# Designing a nanobody against an acyl carrier protein

The target is an acyl carrier protein from Actinomycetes: MTTQPTDLDTLEKLVIQQIEEETGHQNVTLAGKLNELDMDSLTFSEVLMNLERQLGVGLDLVETFEINRDTSVADLLRAISAEL

The starting nanobody, numbered sequentially rather than by an antibody scheme: QVQLVESGGGVVQAGGSLRLSCAASGSTSNILAYAWYRQAPGNVRRLVAAINRYIGQKNYEDSVRGRFTISRDNAENTVSLQMNSLKPEDTAIYYCNVIIRDLVTGIRPDSWGQGTQVTVSS

Predicted complex (target, then binder):
């Protein structure tokens, strides 16, 4: 386990918190669809930029993450986790 | 303050291809997206393509969809525009820019480079 400083529960809370802060949605869940959460391209960048700074690592999901109407918060969490 | 260097323009016959390249340097930590714009004579500068800094989401002007491909390399802070099936109406000065998060002015395009001329002859 190389997850210093972040375990999956902590990462989940951070991801959800940032989505809620940048979109204004409340009670976001892992099943939530990103396109239903008003996550346009620039909002995505802001969420990931904030997470990058909180986690102290660089994030680059260009080749590993694709957004469509079925893409969920859980899918994003998985993609971020894979970069850690 | 981001410095932008565009390259790859030139003269090409209709149906041909060109690849534009852009290197960004300076204060790159606030970049949210990379974009290509173009300005034809007598017209305003218009968005051609954009790519998100962190994810693979790309956006294209309708007239270039299927012919142009934007791509980037985060490690080198570069962005490219592959232009295939070029048409005379693609003739323009092409500019690279970045969309930044600025604490004072909000989300905005940063500064413009010199641009690179693309001329498509029939």
């Amino acid at each position: 386990m190389t997850t210093q400083p972040t375990d999956l529960d902590t990462l989940e809370k951070l991801v959800i918190q940032q989505i809620e802060e940048e979109t204004g949605h409340q009670n976001v869940t892992l099943a939530g669809k990103l396109n239903e959460l008003d996550m346009d391209s620039l909002t995505f960048s802001e969420v990931l930029m904030n997470l990058e700074r909180q986690l102290g690592v660089g994030l680059d999901l260009v080749e590993t993450f694709e957004i469509n109407r079925d893409t969920s918060v859980a899918d994003l969490l998985r993609a971020i986790s894979a970069e850690l | 303050q981001v410095q932008l260097v565009e390259s790859g323009g030139g003269v090409v016959q209709a149906g041909g291809s060109l690849r534009l390249s852009c290197a960004a340097s300076g204060s790159t930590s606030n970049i949210l997206a990379y974009a290509w714009y173009r300005q034809a004579p007598g017209n305003v500068r218009r968005l051609v393509a954009a790519i998100n800094r962190y994810i693979g989401q790309k956006n294209y002007e309708d007239s270039v969809r299927g012919r142009f491909t934007i791509s980037r390399d985060n490690a080198e802070n570069t962005v490219s525009l592959q232009m295939n099936s070029l048409k005379p109406e693609d003739t323009a000065i092409y500019y690279c820019n970045v969309i930044i998060r600025d604490l004072v002015t909000g989300i905005r395009p940063d500064s413009w480079g010199q641009g690179t001329q693309v001329t498509v002859s029939s």

All structures and binding changes here are computed predictions, not measurements.

## Design 1

Is the Y54V variant worth synthesizing for tighter binding? No, it is predicted to bind far worse than the starting nanobody.

The binder's Y54, in CDR2, lies against target S45, L48, M49 and E52 and hydrogen-bonds to E52, while its backbone pairs with that of target L61 and V62. With valine, no reliable binding arrangement emerges. A short side chain without a hydroxyl probably cannot cover this surface or supply the bond to E52.

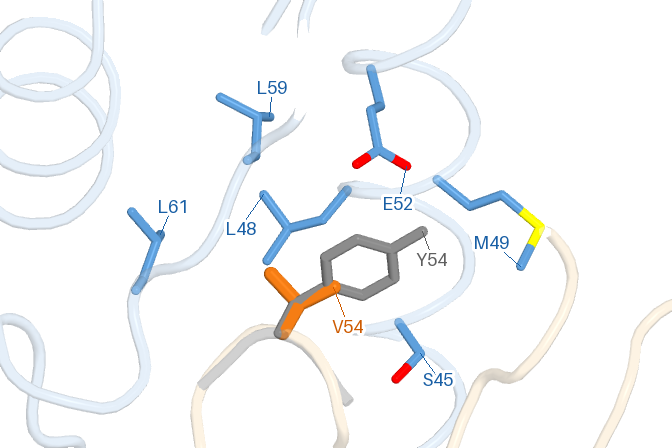
Y54V overlaid on the earlier pose, with the old side chain gray, the new one orange and target residues including L48, M49 and E52 blue. These views use one predicted model apiece and draw its polar contacts as dashes; a bond that most other predictions lack is treated as absent in the text.

## Design 2

Does Q57W make this binder stickier to the target? Yes, it is predicted to be stickier.

In CDR2, Q57 rests only against target S41. Tryptophan keeps that contact and also reaches target M39, D40, F44 and I67, so its broad ring likely buries nonpolar surface that glutamine leaves exposed. Q57W is carried forward in the current lead.

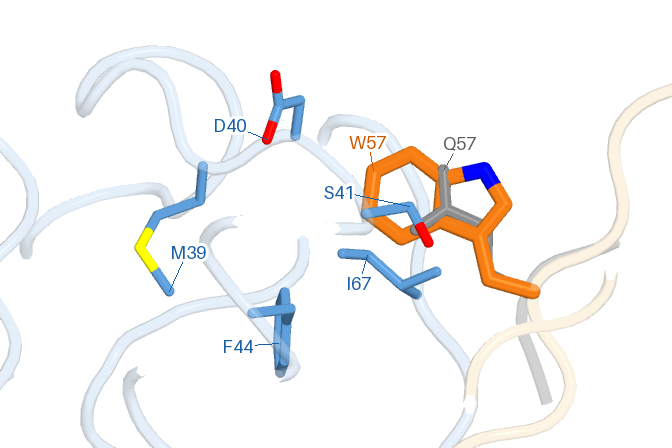
Q57W beside target M39, D40, S41, F44 and I67.

## Design 3

Would swapping the current lead for the N30S variant improve our hit? No, the prediction is a setback.

N30, in CDR1, hydrogen-bonds to target R53, whereas the shorter serine only grazes target M49. Elsewhere, binder R72 gains a salt bridge to target D60, and binder N74 settles against the same residue. These gains apparently do not make up for the lost hydrogen bond.

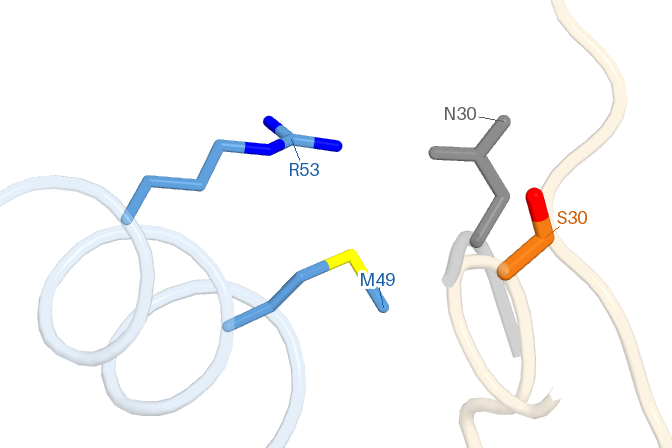
N30S with target M49 and R53.

## Design 4

How would you describe the impact of Y54M on binding? Strongly negative, according to the prediction.

In the current lead, Y54 keeps its original contacts and also touches target L59. The methionine variant cannot be placed on the target with confidence. Methionine is long and nonpolar but has no ring or hydroxyl, which suggests that hydrophobicity alone is not enough here.

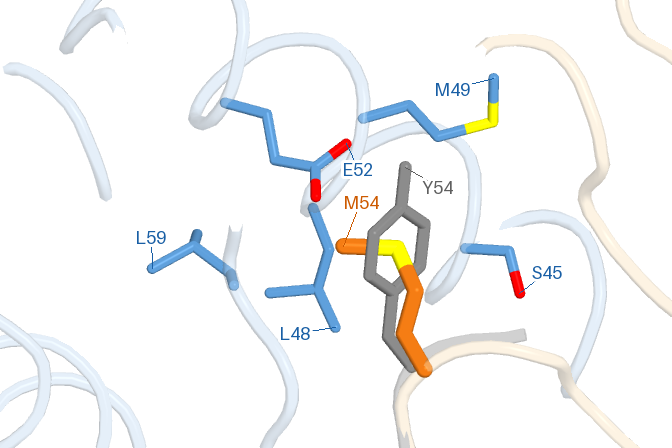
Y54M among target S45, L48, M49, E52 and L59.

## Design 5

What is the binding outcome of Y54S with R101Y? A large predicted reduction.

Serine removes the ring at binder position 54. In CDR3, R101 forms a salt bridge with target E46, hydrogen-bonds to N50 and leans on M49, and tyrosine cannot supply its charge. No convincing complex emerges, and the harm cannot be apportioned between the substitutions.

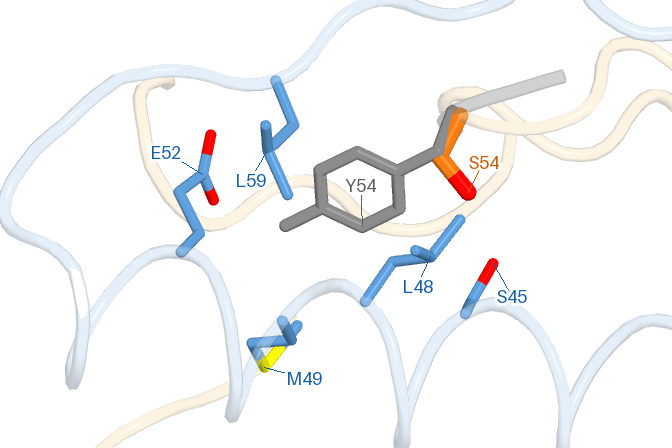
Y54S superimposed on the earlier pose, with target S45, L48, M49, E52 and L59.

## Design 6

Is Y54Q worth making if the goal is tighter binding? No, it is expected to bind much more weakly.

Glutamine could in principle hydrogen-bond to target E52 as tyrosine does, yet the variant finds no dependable fit. A flexible polar side chain seems a poor replacement for a flat ring against target L48 and M49.

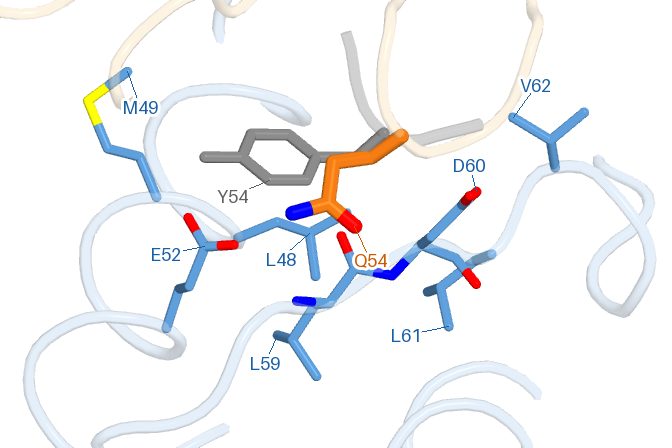
Y54Q laid onto the earlier pose, near target L48, M49, E52 and L59 through V62.

## Design 7

Does W57T make the binder stickier? No, it is modelled as far less sticky.

Binder W57 spreads across target M39, D40, S41, F44 and I67, and with threonine the nanobody's placement becomes uncertain. Both threonine and the original glutamine fare worse than tryptophan, consistent with this patch favoring a large ring.

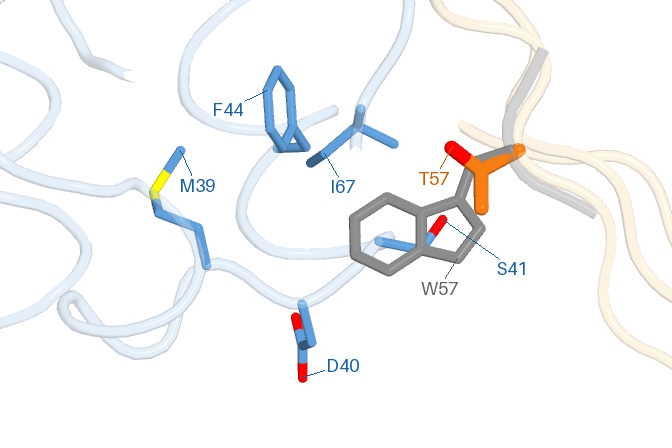
W57T on the earlier pose, with target M39, D40, S41, F44 and I67.

## Design 8

Would replacing the current lead with the I55K variant improve our hit? No, a major setback is predicted.

I55, in CDR2, nestles against the hydrophobic target residues F44, L61 and F65. The lysine variant has no well-defined bound position, plausibly because burying a charge among these side chains is costly.

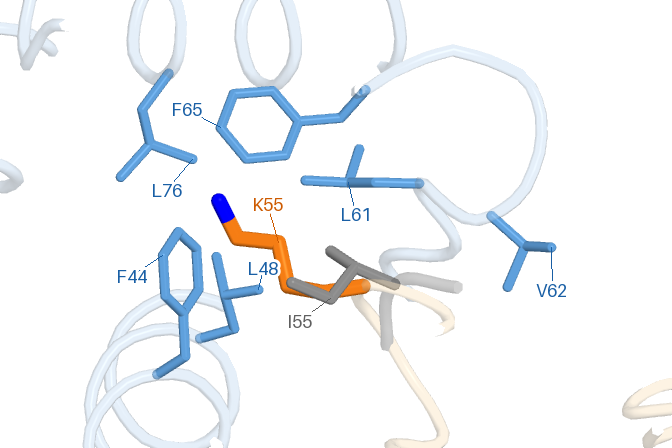
I55K overlaid on the earlier pose, among target residues including F44, L61 and F65.

## Design 9

What impact does R101L have on binding? A strongly negative one, as computed.

Leucine might still touch target M49, but it cannot reproduce the salt bridge from binder R101 to target E46 or the hydrogen bond to N50. No trustworthy complex is found. Arginine's polar contacts seem to outweigh any repulsion from the target's nearby R53.

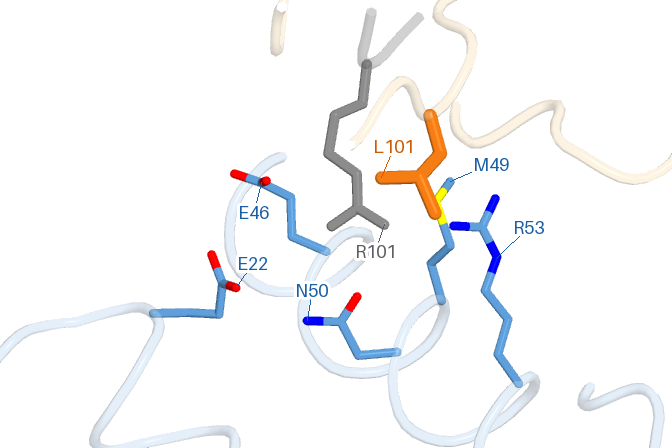
R101L placed on the earlier pose, with target E22, E46, M49, N50 and R53.

## Design 10

What happens to binding with I55W? It is predicted to fall sharply.

Tryptophan keeps binder position 55 hydrophobic, yet the variant has no clear docking arrangement. The space that isoleucine fills between target F44, L61 and F65 is probably too tight for so large a ring.

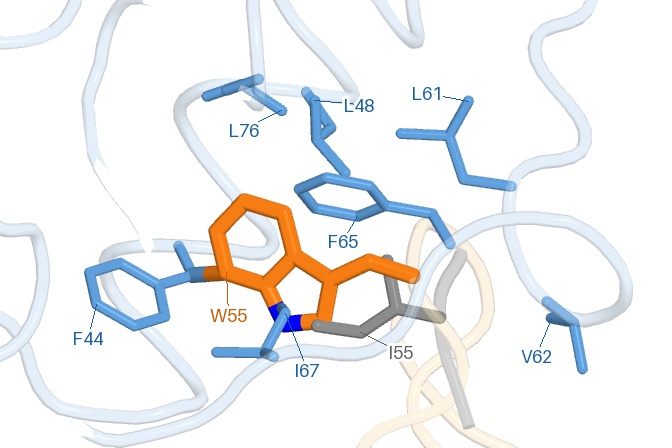
I55W among target residues including F44, L48, L61 and F65.

## Design 11

Is a variant with N30R and N52D worth synthesizing? No, its predicted binding is far worse.

Binder N30 hydrogen-bonds to target R53, while N52 in CDR2 bonds to target S41, including its backbone, and to S45. The variant cannot be positioned reliably. Arginine may repel target R53, and aspartate loses asparagine's ability to donate hydrogen bonds, but either or both could be responsible.

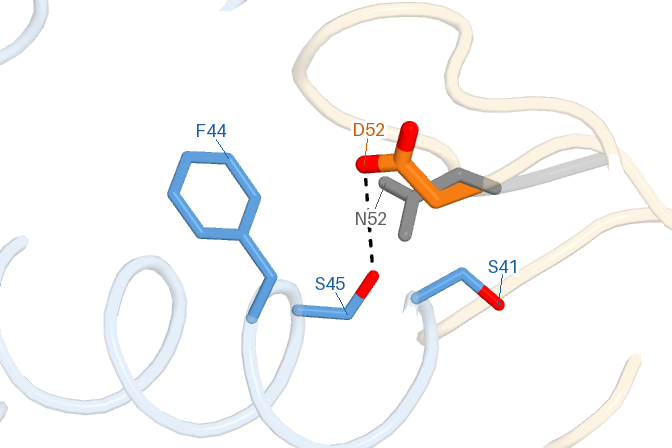
N52D beside target S41, F44 and S45.

## Design 12

Does S29N make the nanobody stickier? No, it is predicted to be about equally sticky.

This CDR1 position hydrogen-bonds to target R53 through its backbone with either residue, which likely explains why the side chain makes little difference. The current lead keeps S29.

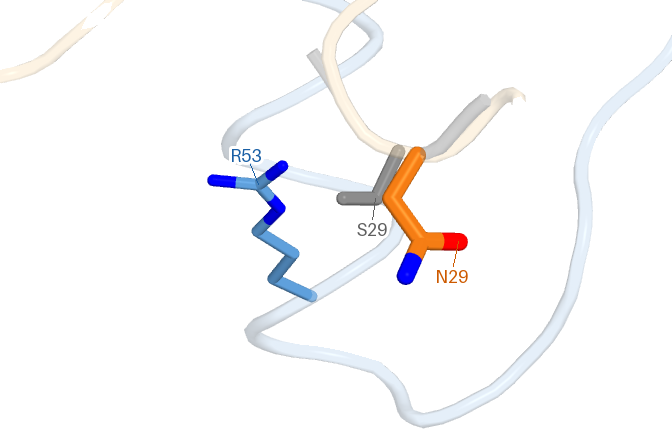
S29N next to target R53.

## Design 13

Would trading the current lead for a variant with N30Y and Y54I improve our hit? No, it is a large computed setback.

The substitutions replace the binder side chains that hydrogen-bond to target R53 and E52, and no credible bound structure results. Their effects are not separated, although the earlier changes at binder position 54 suggest that losing that tyrosine could be enough.

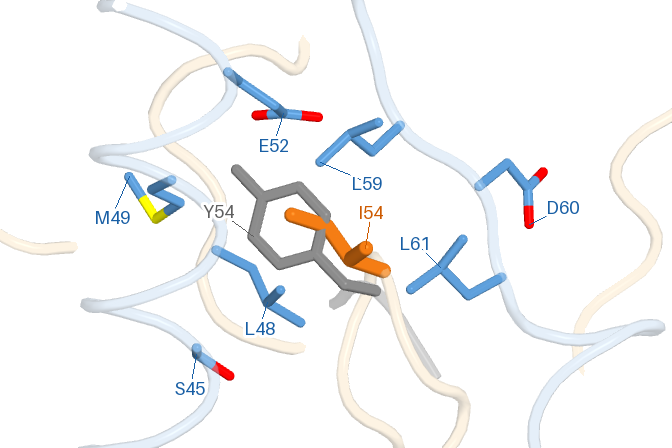
Y54I with target residues including S45, L48, M49 and E52.

## Design 14

How would you describe the impact of P109G on binding? Positive, according to the prediction.

Neither proline nor glycine at this CDR3 position makes lasting contact with the target, but other contacts shift. Binder R108 now rests on target L42 and forms a salt bridge with E46. Binder R101 gains a salt bridge to target E22, gives up its bond to N50 and moves clear of the target's positive R53. Binder L32 loses contact with target L42.

Glycine's flexibility probably lets the loop bring both arginines to acidic partners. P109G joins Q57W in the current lead.

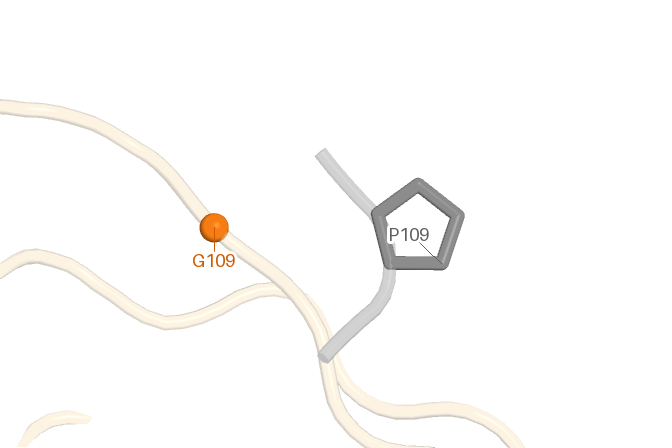
P109G with the old binder laid onto the new pose and no target residue close enough to draw.

## Design 15

What is the binding outcome of I55D with W57T? A steep predicted reduction.

Aspartate at binder position 55 keeps contact with target F44 but loses L61 and F65. Threonine holds none of tryptophan's contacts with target D40, S41, F44 and I67, and binder Y54 slips away from target L59. Lost hydrophobic packing is the likely cause. W57T is already very damaging alone in design 7, so the share due to I55D is unclear.

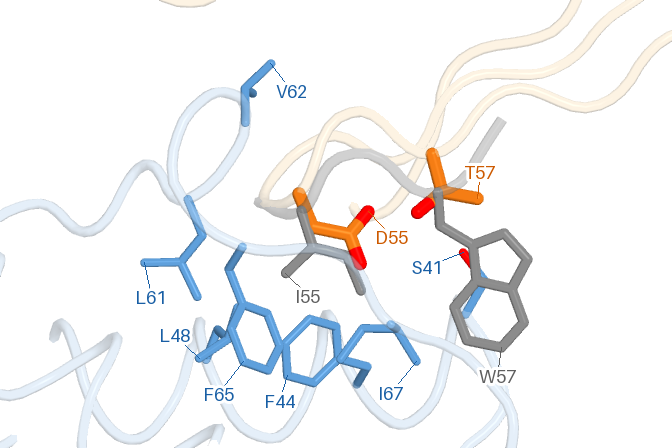
I55D and W57T with target residues including S41, F44, L61, F65 and I67.

## Design 16

Is a binder carrying R53K and R108E worth making for tighter binding? No, it is expected to bind far worse.

The binder's own R53, in CDR2, only brushes target S45 and V62, whereas R108 lies on target L42 and pairs with E46. The variant yields no reliable complex. Glutamate facing the negative E46 is a plausible cause, though the lysine's effect cannot be excluded.

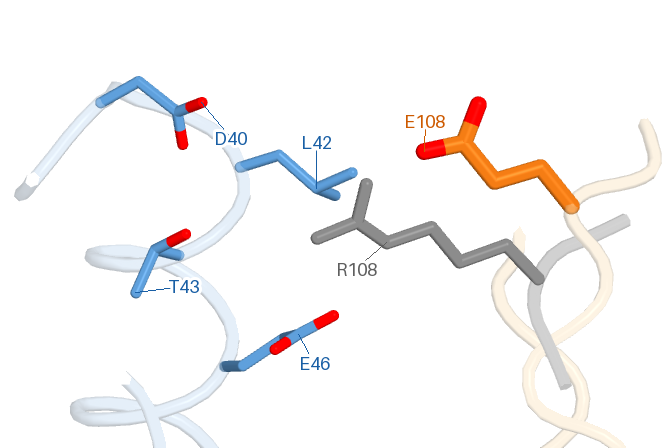
R108E near target D40, L42, T43 and E46.

## Design 17

Do G56N and D110E together make the binder stickier? Yes, the pair is modelled as stickier.

In CDR2, G56 only skims target L61, V62 and F65, while asparagine sits against V62 and hydrogen-bonds to target E66. Position 110, in CDR3, has no persistent target contact with either residue. The new asparagine contacts offer an explanation, but neither substitution is tested alone. Both enter the current lead.

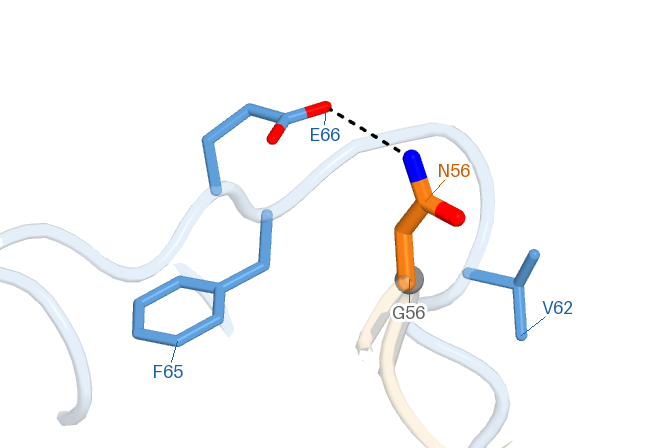
G56N beside target V62, F65 and E66.

## Design 18

Would swapping the current lead for the R108L variant improve our hit? No, a setback is predicted.

Leucine loses the contact between binder R108 and target L42, and only a faint touch replaces the salt bridge to E46. The bridge from binder R101 to target E22 also disappears. A long, positive side chain here may help hold CDR3 against these acidic residues, and R108 stays.

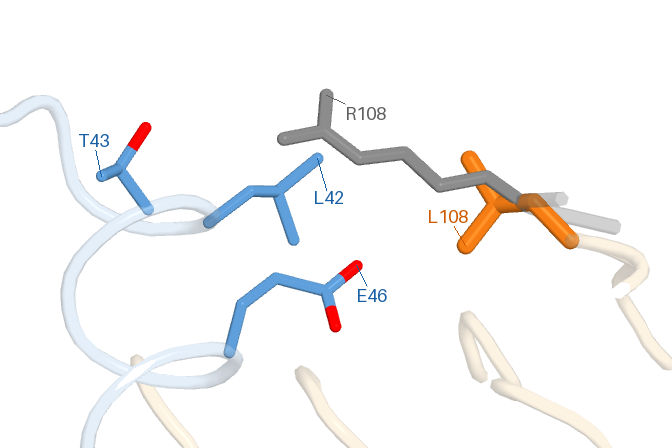
R108L with target L42, T43 and E46.

## What this target wants from a binder

The best overall is design 17, which carries G56N, Q57W, P109G and D110E. It is predicted to bind far better than the starting nanobody, and its interface is modelled with confidence.

Its sequence is: QVQLVESGGGVVQAGGSLRLSCAASGSTSNILAYAWYRQAPGNVRRLVAAINRYINWKNYEDSVRGRFTISRDNAENTVSLQMNSLKPEDTAIYYCNVIIRDLVTGIRGESWGQGTQVTVSS

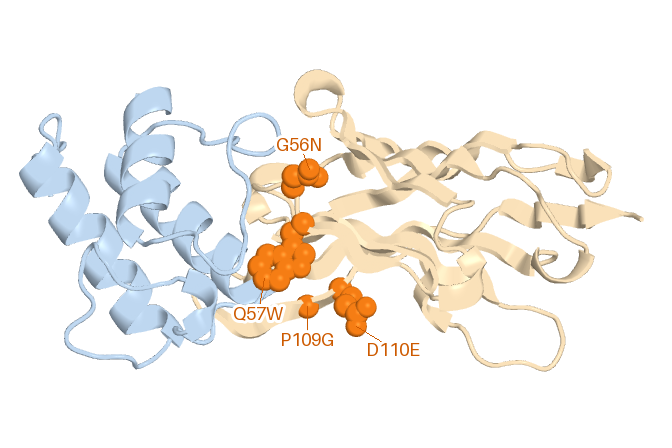
The whole final complex, with the target pale blue, the binder pale orange and side chains that differ from the start as orange spheres.

The predictions favor an interface built around CDR2. Binder position 54 calls for tyrosine, with its ring on target L48 and M49 and a hydrogen bond to E52. Position 55 suits a medium-sized hydrophobic residue, isoleucine, against target F44, L61 and F65, and position 57 suits a broad tryptophan ring near target D40, S41 and I67. Asparagines at binder positions 52 and 56 add hydrogen bonds, though neither is tested in isolation.

In CDR1, the predictions favor N30 as a partner for target R53. In CDR3, they favor arginines at 101 and 108 facing target E22 and E46, with a glycine at 109 that seems to help them reach.

The changes to avoid, on these predictions, are nonaromatic residues at binder position 54, charge or extra bulk at 55, a small side chain at 57, serine at 30, and loss of positive charge at 101 or 108.